Reading a nanobody interface edit by edit against a phage tail assembly protein

The starting design is a 117-residue nanobody (VHH), modeled against a phage tail assembly protein from Parasutterella, or possibly one domain of it. All structures here are computed, so every effect on binding is a prediction rather than a measurement.

Target sequence: MELVYPLKFGEETITNIEFKRPKQKLIRKLGYPFALKEDGEVRFFPDIVARYISELAALPMSVVDEMDAEDVLSASAEIVSFFGKDRPMVS

Starting nanobody: QVQLVESGGGLVQPGGSLRLSCAASRSITDDYTVGWYRQAPGKERESVASHFYSGNIYYADSVKGRFTISRDNAKNTVYLQMNSLKPEDTAVYYCTTEDIDTGEDSWGQGTQVTVSS

Predicted complex (target, then binder):
Amino acid sequence: MELVYPLKFGEETITNIEFKRPKQKLIRKLGYPFALKEDGEVRFFPDIVARYISELAALPMSVVDEMDAEDVLSASAEIVSFFGKDRPMVS
Amino acid sequence: QVQLVESGGGLVQPGGSLRLSCAASRSITDDYTVGWYRQAPGKERESVASHFYSGNIYYADSVKGRFTISRDNAKNTVYLQMNSLKPEDTAVYYCTTEDIDTGEDSWGQGTQVTVSS
């Protein structure tokens, strides 16, 4: 995805980030980054989302923590899309 | 808290190679992202390479194709193989770990790498 607000990482400027697809190992470790509310609205878990961004885009958390809210929302949506129809596991 | 000790730094000619090692005080296999940072005089500390919990690897553009991060989980050791060294690679190199459950990071004391033409 293209960043609306570029990031500084050392002397590099990051303008684009790409997410690899999450695998069961990561999902088991972190849990799902979202849940469905009763009204069908998707609720993101910001702390879990941040760790998914870090792992899937290969970015340190210190860089992820500097992402603009607009870009975080876009990243959250892209990450959730890997899970298909937004059907989190309910236990 | 993980304690980290770097070794393998030194003086090398341009075009040379060094292998940095980082020994960890306990296992770093299943809960840690590991990496190398460097800081040259008058510059900010920058990430050189990271090996993430998921298995993804980051390299700074300035070192891609020349440096290789690896880890030996049986020895609790992280390596940075540095080939085709350039004067601009001169810096103090730091080994790092981050516990992905807690977000706690650990840093070594650093090892000097000097590339002199």

Residues are numbered sequentially along each chain, not by an antibody scheme.

CDR2 makes much of the contact. The binder's Phe52 lies across target Ser54, Glu55, Ala58, Leu59 and Pro60, and its Tyr53 rests against target Lys25, Leu26 and Lys29. Binder Thr33, Ser54 and Asn56 all hydrogen-bond to target Glu55, while binder Asp31 and Asp101 form salt bridges with target Lys29. Farther along, binder Tyr58 and Ser47 meet target Phe9.

Each candidate is made by editing the best design so far, called the template, and is compared with it. Edits always refer to binder residues.

If Tyr53Met is introduced into the binder, binding to the target is predicted to weaken. The CDR2 tyrosine lies against the helical target residues Lys25, Leu26 and Lys29, whereas the methionine variant has no reliable placement. Lysine side chains have long hydrocarbon stems, and a flat ring may cover them better than a flexible chain does. The template stays.

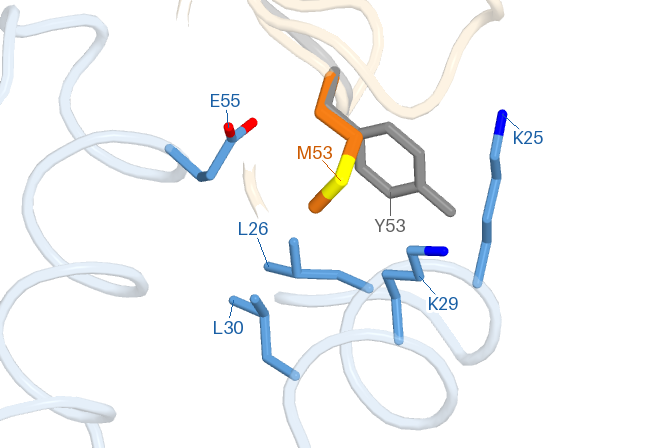
Tyr53Met near target Lys25, Leu26 and Lys29, with the old side chain gray, the new one orange and target residues blue. The close-ups each come from a single predicted structure, whose polar contacts are dashed; only those that persist from model to model count as bonds in the text.

All told, the Glu98Arg and Gly103Lys variant is expected to bind the target more weakly. These CDR3 positions only graze target Met61 and Arg51, respectively, and the edited binder cannot be positioned with confidence. Adding positive charge near Arg51 may be unfavorable, though the two edits cannot be judged separately. Neither is kept.

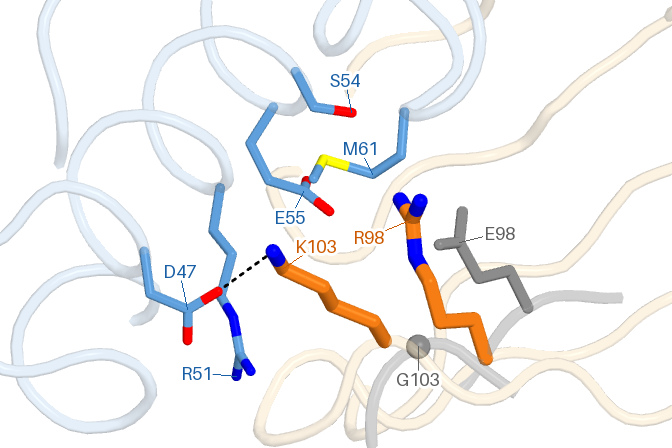
Glu98Arg and Gly103Lys with target Asp47, Arg51 and Met61.

The mutant combining Tyr53Trp and Tyr58Phe shows diminished binding in the model. Tryptophan puts a larger ring beside target Lys25, Leu26 and Lys29, and phenylalanine lacks the hydroxyl with which Tyr58 can hydrogen-bond to target Glu12. No dependable pose emerges to show whether bulk or the missing bond matters more, and the pair is dropped.

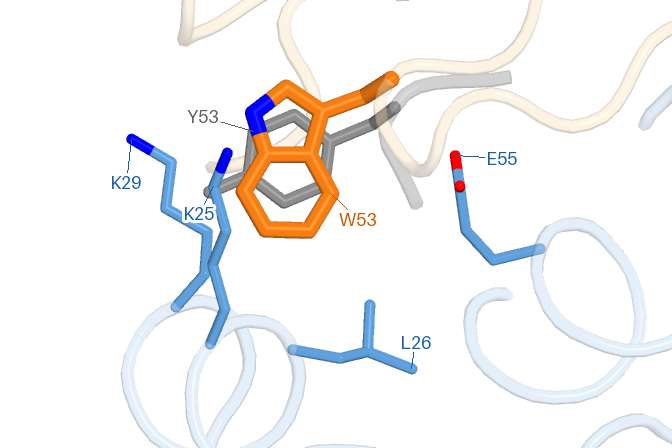
Tyr53Trp beside target Lys25, Leu26 and Lys29.

Applied to the template, Asn56Leu with Tyr58His is predicted to be binding-neutral. Leucine gives up hydrogen bonds to target Lys20 and the Glu55 backbone for nonpolar contact with target Lys20, Leu56 and Ala58. Histidine still touches target Phe9 but loses Ala58 and Glu12, and binder Phe52 slips off target Ser54. Gains and losses may cancel, and the template is unchanged.

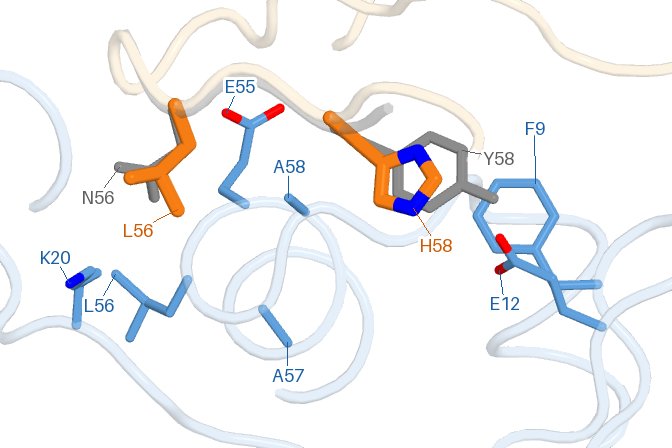
Asn56Leu and Tyr58His among target Phe9, Glu12, Lys20, Leu56 and Ala58.

The binder bearing Asn56Gln performs like the template in the prediction. The longer amide loses the hydrogen bond to target Lys20 but reaches target Ala58 and bonds to the backbone of both Glu55 and Leu56. Meanwhile, binder Tyr58 loses its contacts with target Glu12 and Ala58. This looks like an even trade, and it is not adopted.

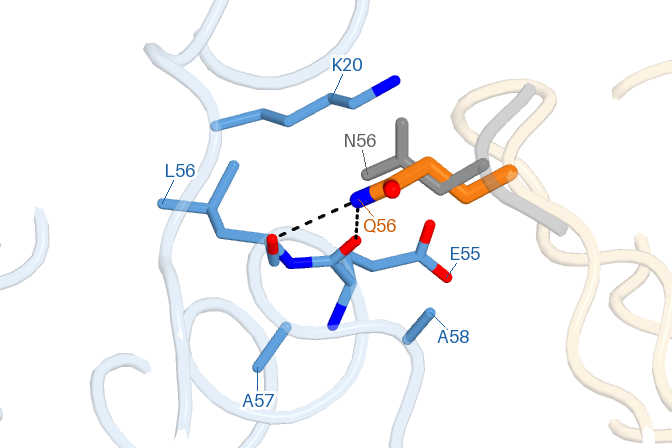
Asn56Gln with target Lys20, Glu55, Leu56 and Ala58.

When Ser54Gly and Thr102Ile are introduced into the template, predicted binding is weakened. The CDR2 serine hydrogen-bonds to both the side chain and backbone of target Glu55, while Thr102 in CDR3 only skims target Arg51. The variant's pose is uncertain. Loss of the serine hydroxyl is a plausible cause, although the pairing leaves that open. Both edits are discarded.

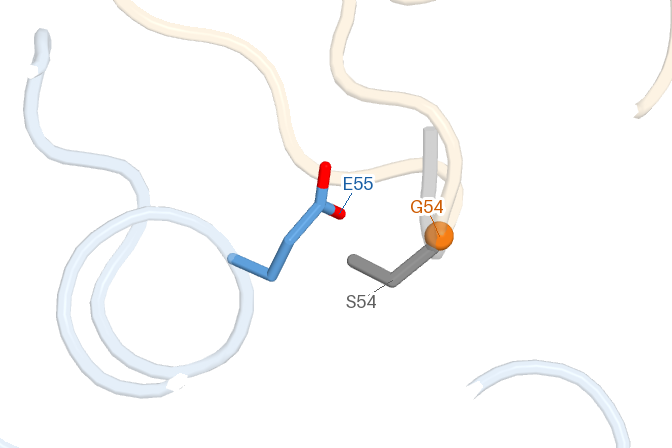
Ser54Gly next to target Glu55.

If Tyr58Arg is introduced, binding is expected to improve. Arginine keeps the tyrosine's contacts with target Phe9 and Ala58, adds Leu59, and replaces the hydrogen bond to Glu12 with bonds to the backbone of target Ala57 and Ala58. Its long stem can lie along a nonpolar surface while its tip donates to exposed carbonyls, a combination that probably suits this spot where a helix ends. This candidate becomes the template.

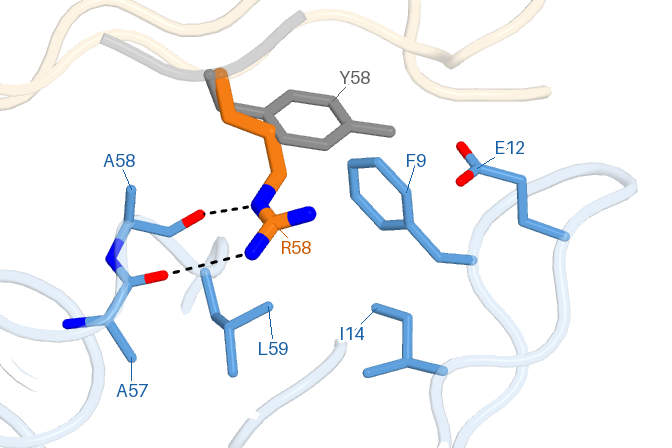
Tyr58Arg among target Phe9, Glu12, Ala57, Ala58 and Leu59.

All told, the Tyr53His and Asp101Glu variant binds more weakly in the model. Histidine touches target Lys25 and Glu55 but no longer Leu26 or Lys29, and glutamate fails to keep the salt bridge to Lys29. Binder Asp31 gains some contact with that lysine, while binder Ser54 sits less snugly against target Glu55. The smaller, more polar ring may cover the helix poorly, but either edit could contribute. The template stands.

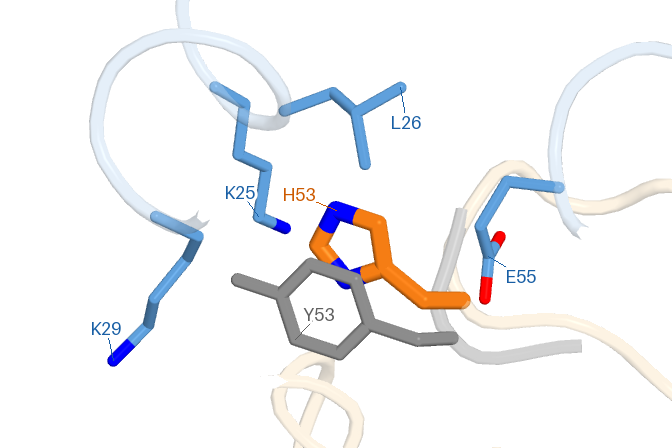
Tyr53His beside target Lys25, Leu26, Lys29 and Glu55.

In the Asp99Tyr mutant, predicted binding is preserved. The aspartate only brushes target Arg51, and the tyrosine only brushes target Lys29. A large ring seems to add little at a CDR3 position so loosely engaged, and it is not carried forward.

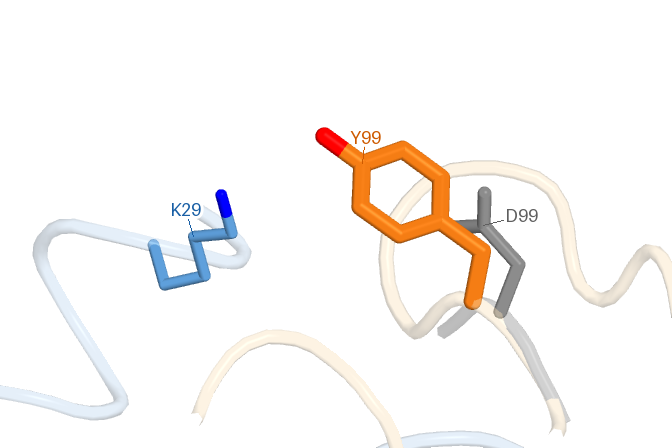
Asp99Tyr and target Lys29.

Applied to the template, Thr33Asn with Ser54Arg strongly disfavors binding in the prediction. Both original residues hydrogen-bond to target Glu55, and the variant has no trustworthy pose. Arginine might seem a natural partner for glutamate, but it may not fit where a serine sits so close. The share due to Thr33Asn is unknown, and both edits are left behind.

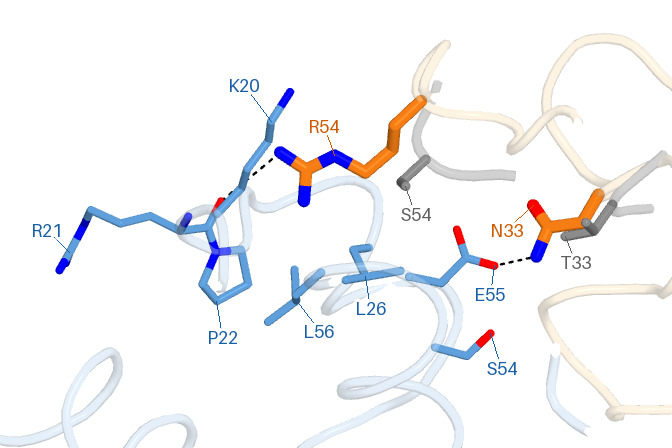
Thr33Asn and Ser54Arg around target Lys20, Leu26 and Glu55.

The binder bearing Phe52Thr and Ser54Leu is predicted to underperform the template. Threonine gains a hydrogen bond to target Glu55 but gives up the ring's contacts with target Ser54, Leu59 and Pro60. Leucine reaches target Lys25 and Leu26, yet of the serine's bonds to Glu55 it keeps only the one made by its own backbone. Binder Asp101 gains a backbone bond to target Arg51. The new contacts apparently do not repay the losses, so the template stays.

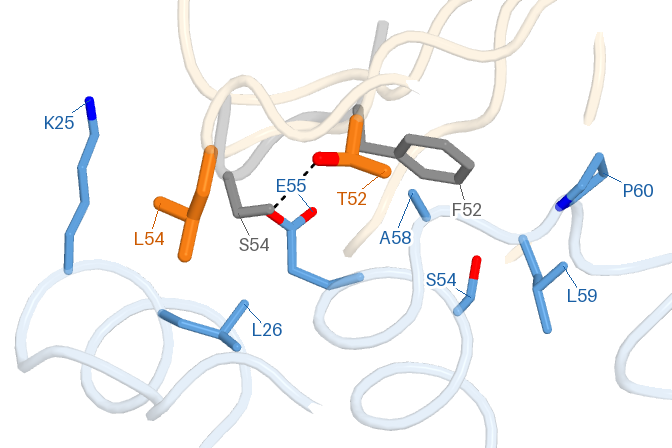
Phe52Thr and Ser54Leu with target Leu26, Glu55, Leu59 and Pro60.

When Tyr53Asp and Ile100Val are introduced, modeled binding is greatly weakened. The first swaps the ring covering target Lys25, Leu26 and Lys29 for a short acid, and the second trims a CDR3 side chain that touches Lys29. No convincing pose results. Nearby lysines do not guarantee that an acid will help, perhaps because what they offer here is their nonpolar stems. Neither edit is retained.

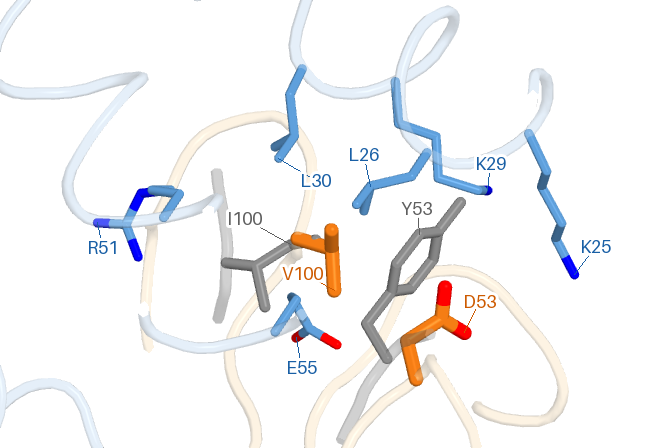
Tyr53Asp and Ile100Val near target Lys25, Leu26, Lys29 and Leu30.

If Asp101Asn is introduced, binding is expected to stay about the same. The salt bridge with target Lys29 disappears, and the residue's backbone instead hydrogen-bonds to target Arg51. This suggests that a negative charge is dispensable at this position. The template is unchanged.

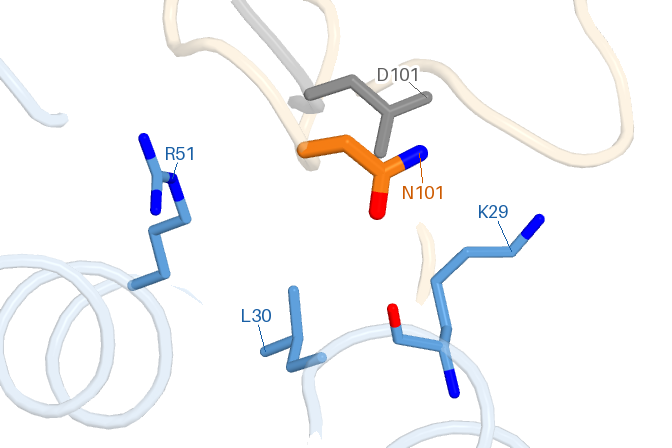
Asp101Asn with target Lys29, Leu30 and Arg51.

All told, the Ser50Lys and Asp101Gln variant is predicted to bind more strongly. Lysine makes firm contact with target Pro60, which the serine only grazed. Glutamine trades the salt bridge for a position alongside target Lys29 and a hydrogen bond to its backbone, and binder Asn56 gains contact with target Ala58. Longer reach may help at either site, so the credit belongs to the pair. Both enter the template.

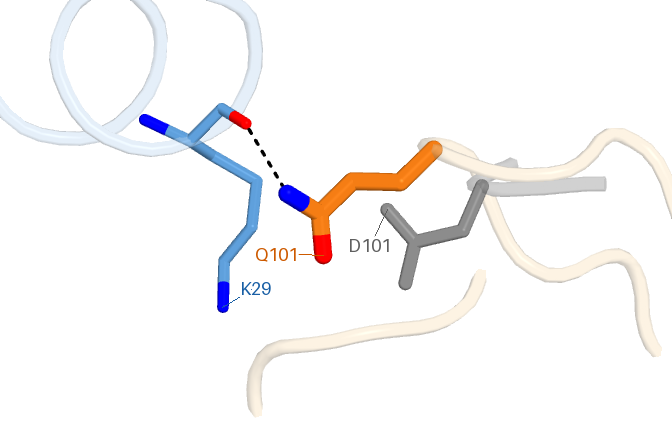
Asp101Gln beside target Lys29.

The mutant carrying Ser54Arg and Gly103Glu has sharply diminished predicted binding. The serine's hydrogen bonds to target Glu55 are again disturbed, this time alongside an acid added near target Arg51, and the binder's placement becomes unreliable. Arginine at 54 has now fared badly with two different partners, which points toward it without isolating it. The pair is dropped.

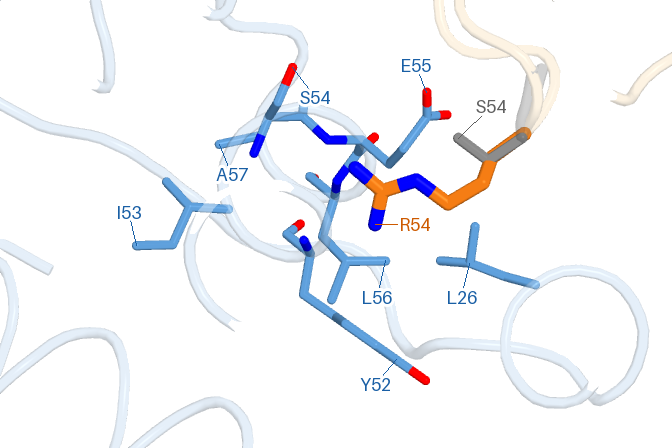
Ser54Arg, laid onto the template's pose, with target Leu26, Glu55 and Leu56.

Applied to the template, Thr33Gly with Tyr53Phe favors binding in the model. Glycine gives up the CDR1 hydrogen bond to target Glu55. Phenylalanine keeps the contacts with target Lys25, Leu26 and Lys29 and the backbone bond to Glu55, but loses a bond that the tyrosine makes to the Lys25 backbone in this template. Binder Lys50 also leaves target Pro60. These losses do not explain the gain, though they suggest the ring matters more than its hydroxyl. Both edits are carried forward.

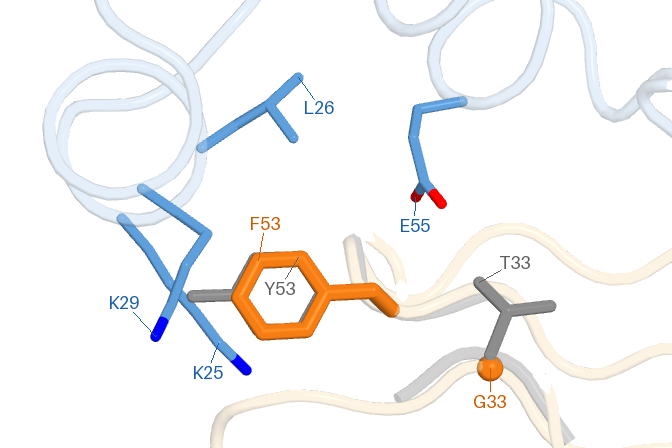
Thr33Gly and Tyr53Phe with target Lys25, Leu26, Lys29 and Glu55.

The binder bearing Asp31Lys and Asn56Leu is predicted to outperform the template. Position 31 loses its salt bridge with target Lys29, but binder Asp30 takes over, exchanging a backbone bond to that lysine for a salt bridge. Leucine replaces the asparagine's hydrogen bonds with nonpolar contact against target Lys20, Leu56 and Ala58. Binder Arg58 gains a salt bridge to target Glu12, while binder Ile100 leaves Lys29. Asn56Leu was part of a neutral pair earlier, so the benefit may depend on its context or on Asp31Lys. This candidate becomes the template.

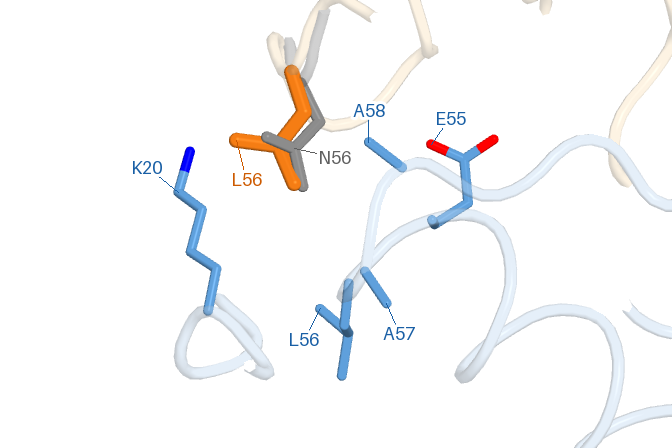
Asn56Leu against target Lys20, Leu56 and Ala58.

When Ile100Leu is introduced into the template, predicted binding is greatly weakened. Like isoleucine, leucine touches target Leu30 and bonds through its backbone to target Arg51, and it even adds contact with Glu55. The contacts do not account for the drop, though isoleucine's branching close to the backbone may help shape CDR3. Isoleucine stays.

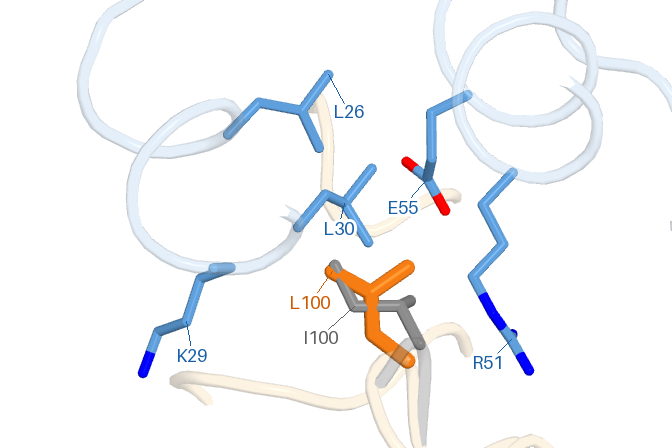
Ile100Leu among target Leu30, Arg51 and Glu55.

If Phe52Leu is introduced, binding is expected to weaken greatly. The ring spans target Ser54, Glu55, Ala58, Leu59 and Pro60, and with leucine the binder finds no well-defined pose. Together with the earlier threonine variant, this suggests that the patch needs a broad, flat side chain, and that being hydrophobic is not enough. The edit is not kept.

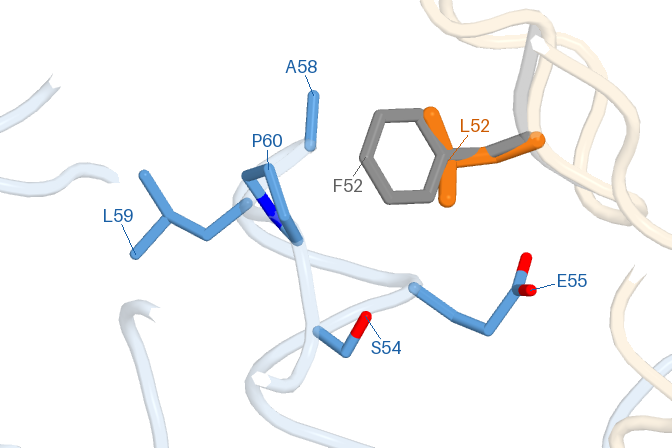
Phe52Leu over target Ser54, Glu55, Ala58, Leu59 and Pro60.

The best design overall carries Asp31Lys, Thr33Gly, Ser50Lys, Tyr53Phe, Asn56Leu, Tyr58Arg and Asp101Gln. It is predicted to bind far better than the starting design, and its interface is modeled with confidence.

Final nanobody: QVQLVESGGGLVQPGGSLRLSCAASRSITDKYGVGWYRQAPGKERESVAKHFFSGLIRYADSVKGRFTISRDNAKNTVYLQMNSLKPEDTAVYYCTTEDIQTGEDSWGQGTQVTVSS

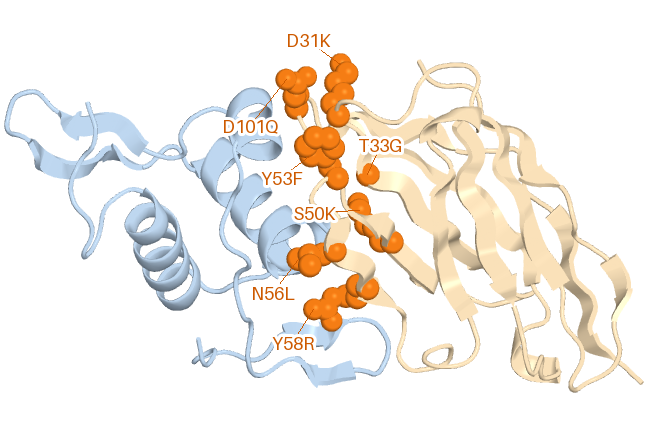
The whole final complex, with the target pale blue, the binder pale orange and side chains that differ from the start as orange spheres.

Against this target, the predictions favor an interface built on CDR2. They favor phenylalanine at binder position 52 over the stretch from target Ser54 to Pro60, and phenylalanine or tyrosine at 53 against target Lys25, Leu26 and Lys29. Serine at 54 supplies close hydrogen bonds to target Glu55, and every replacement fared worse, though always with a second edit. Position 56 accepts an amide or leucine. Arginine at 58, the one gain traceable to a single edit, joins contact with target Phe9 to backbone bonds at Ala57 and Ala58.

Outside CDR2, the predictions favor isoleucine at binder position 100 against target Leu30 and accept a neutral amide at 101. Salt bridges complete the final interface, linking binder Asp30 to target Lys29, binder Glu98 to target Arg51, and binder Arg58 and Lys64 to target Glu12. The changes to avoid are shrinking the ring at 52, departing from a six-membered ring at 53, putting bulk at 54, swapping in leucine at 100, and adding a charge merely because its opposite lies nearby.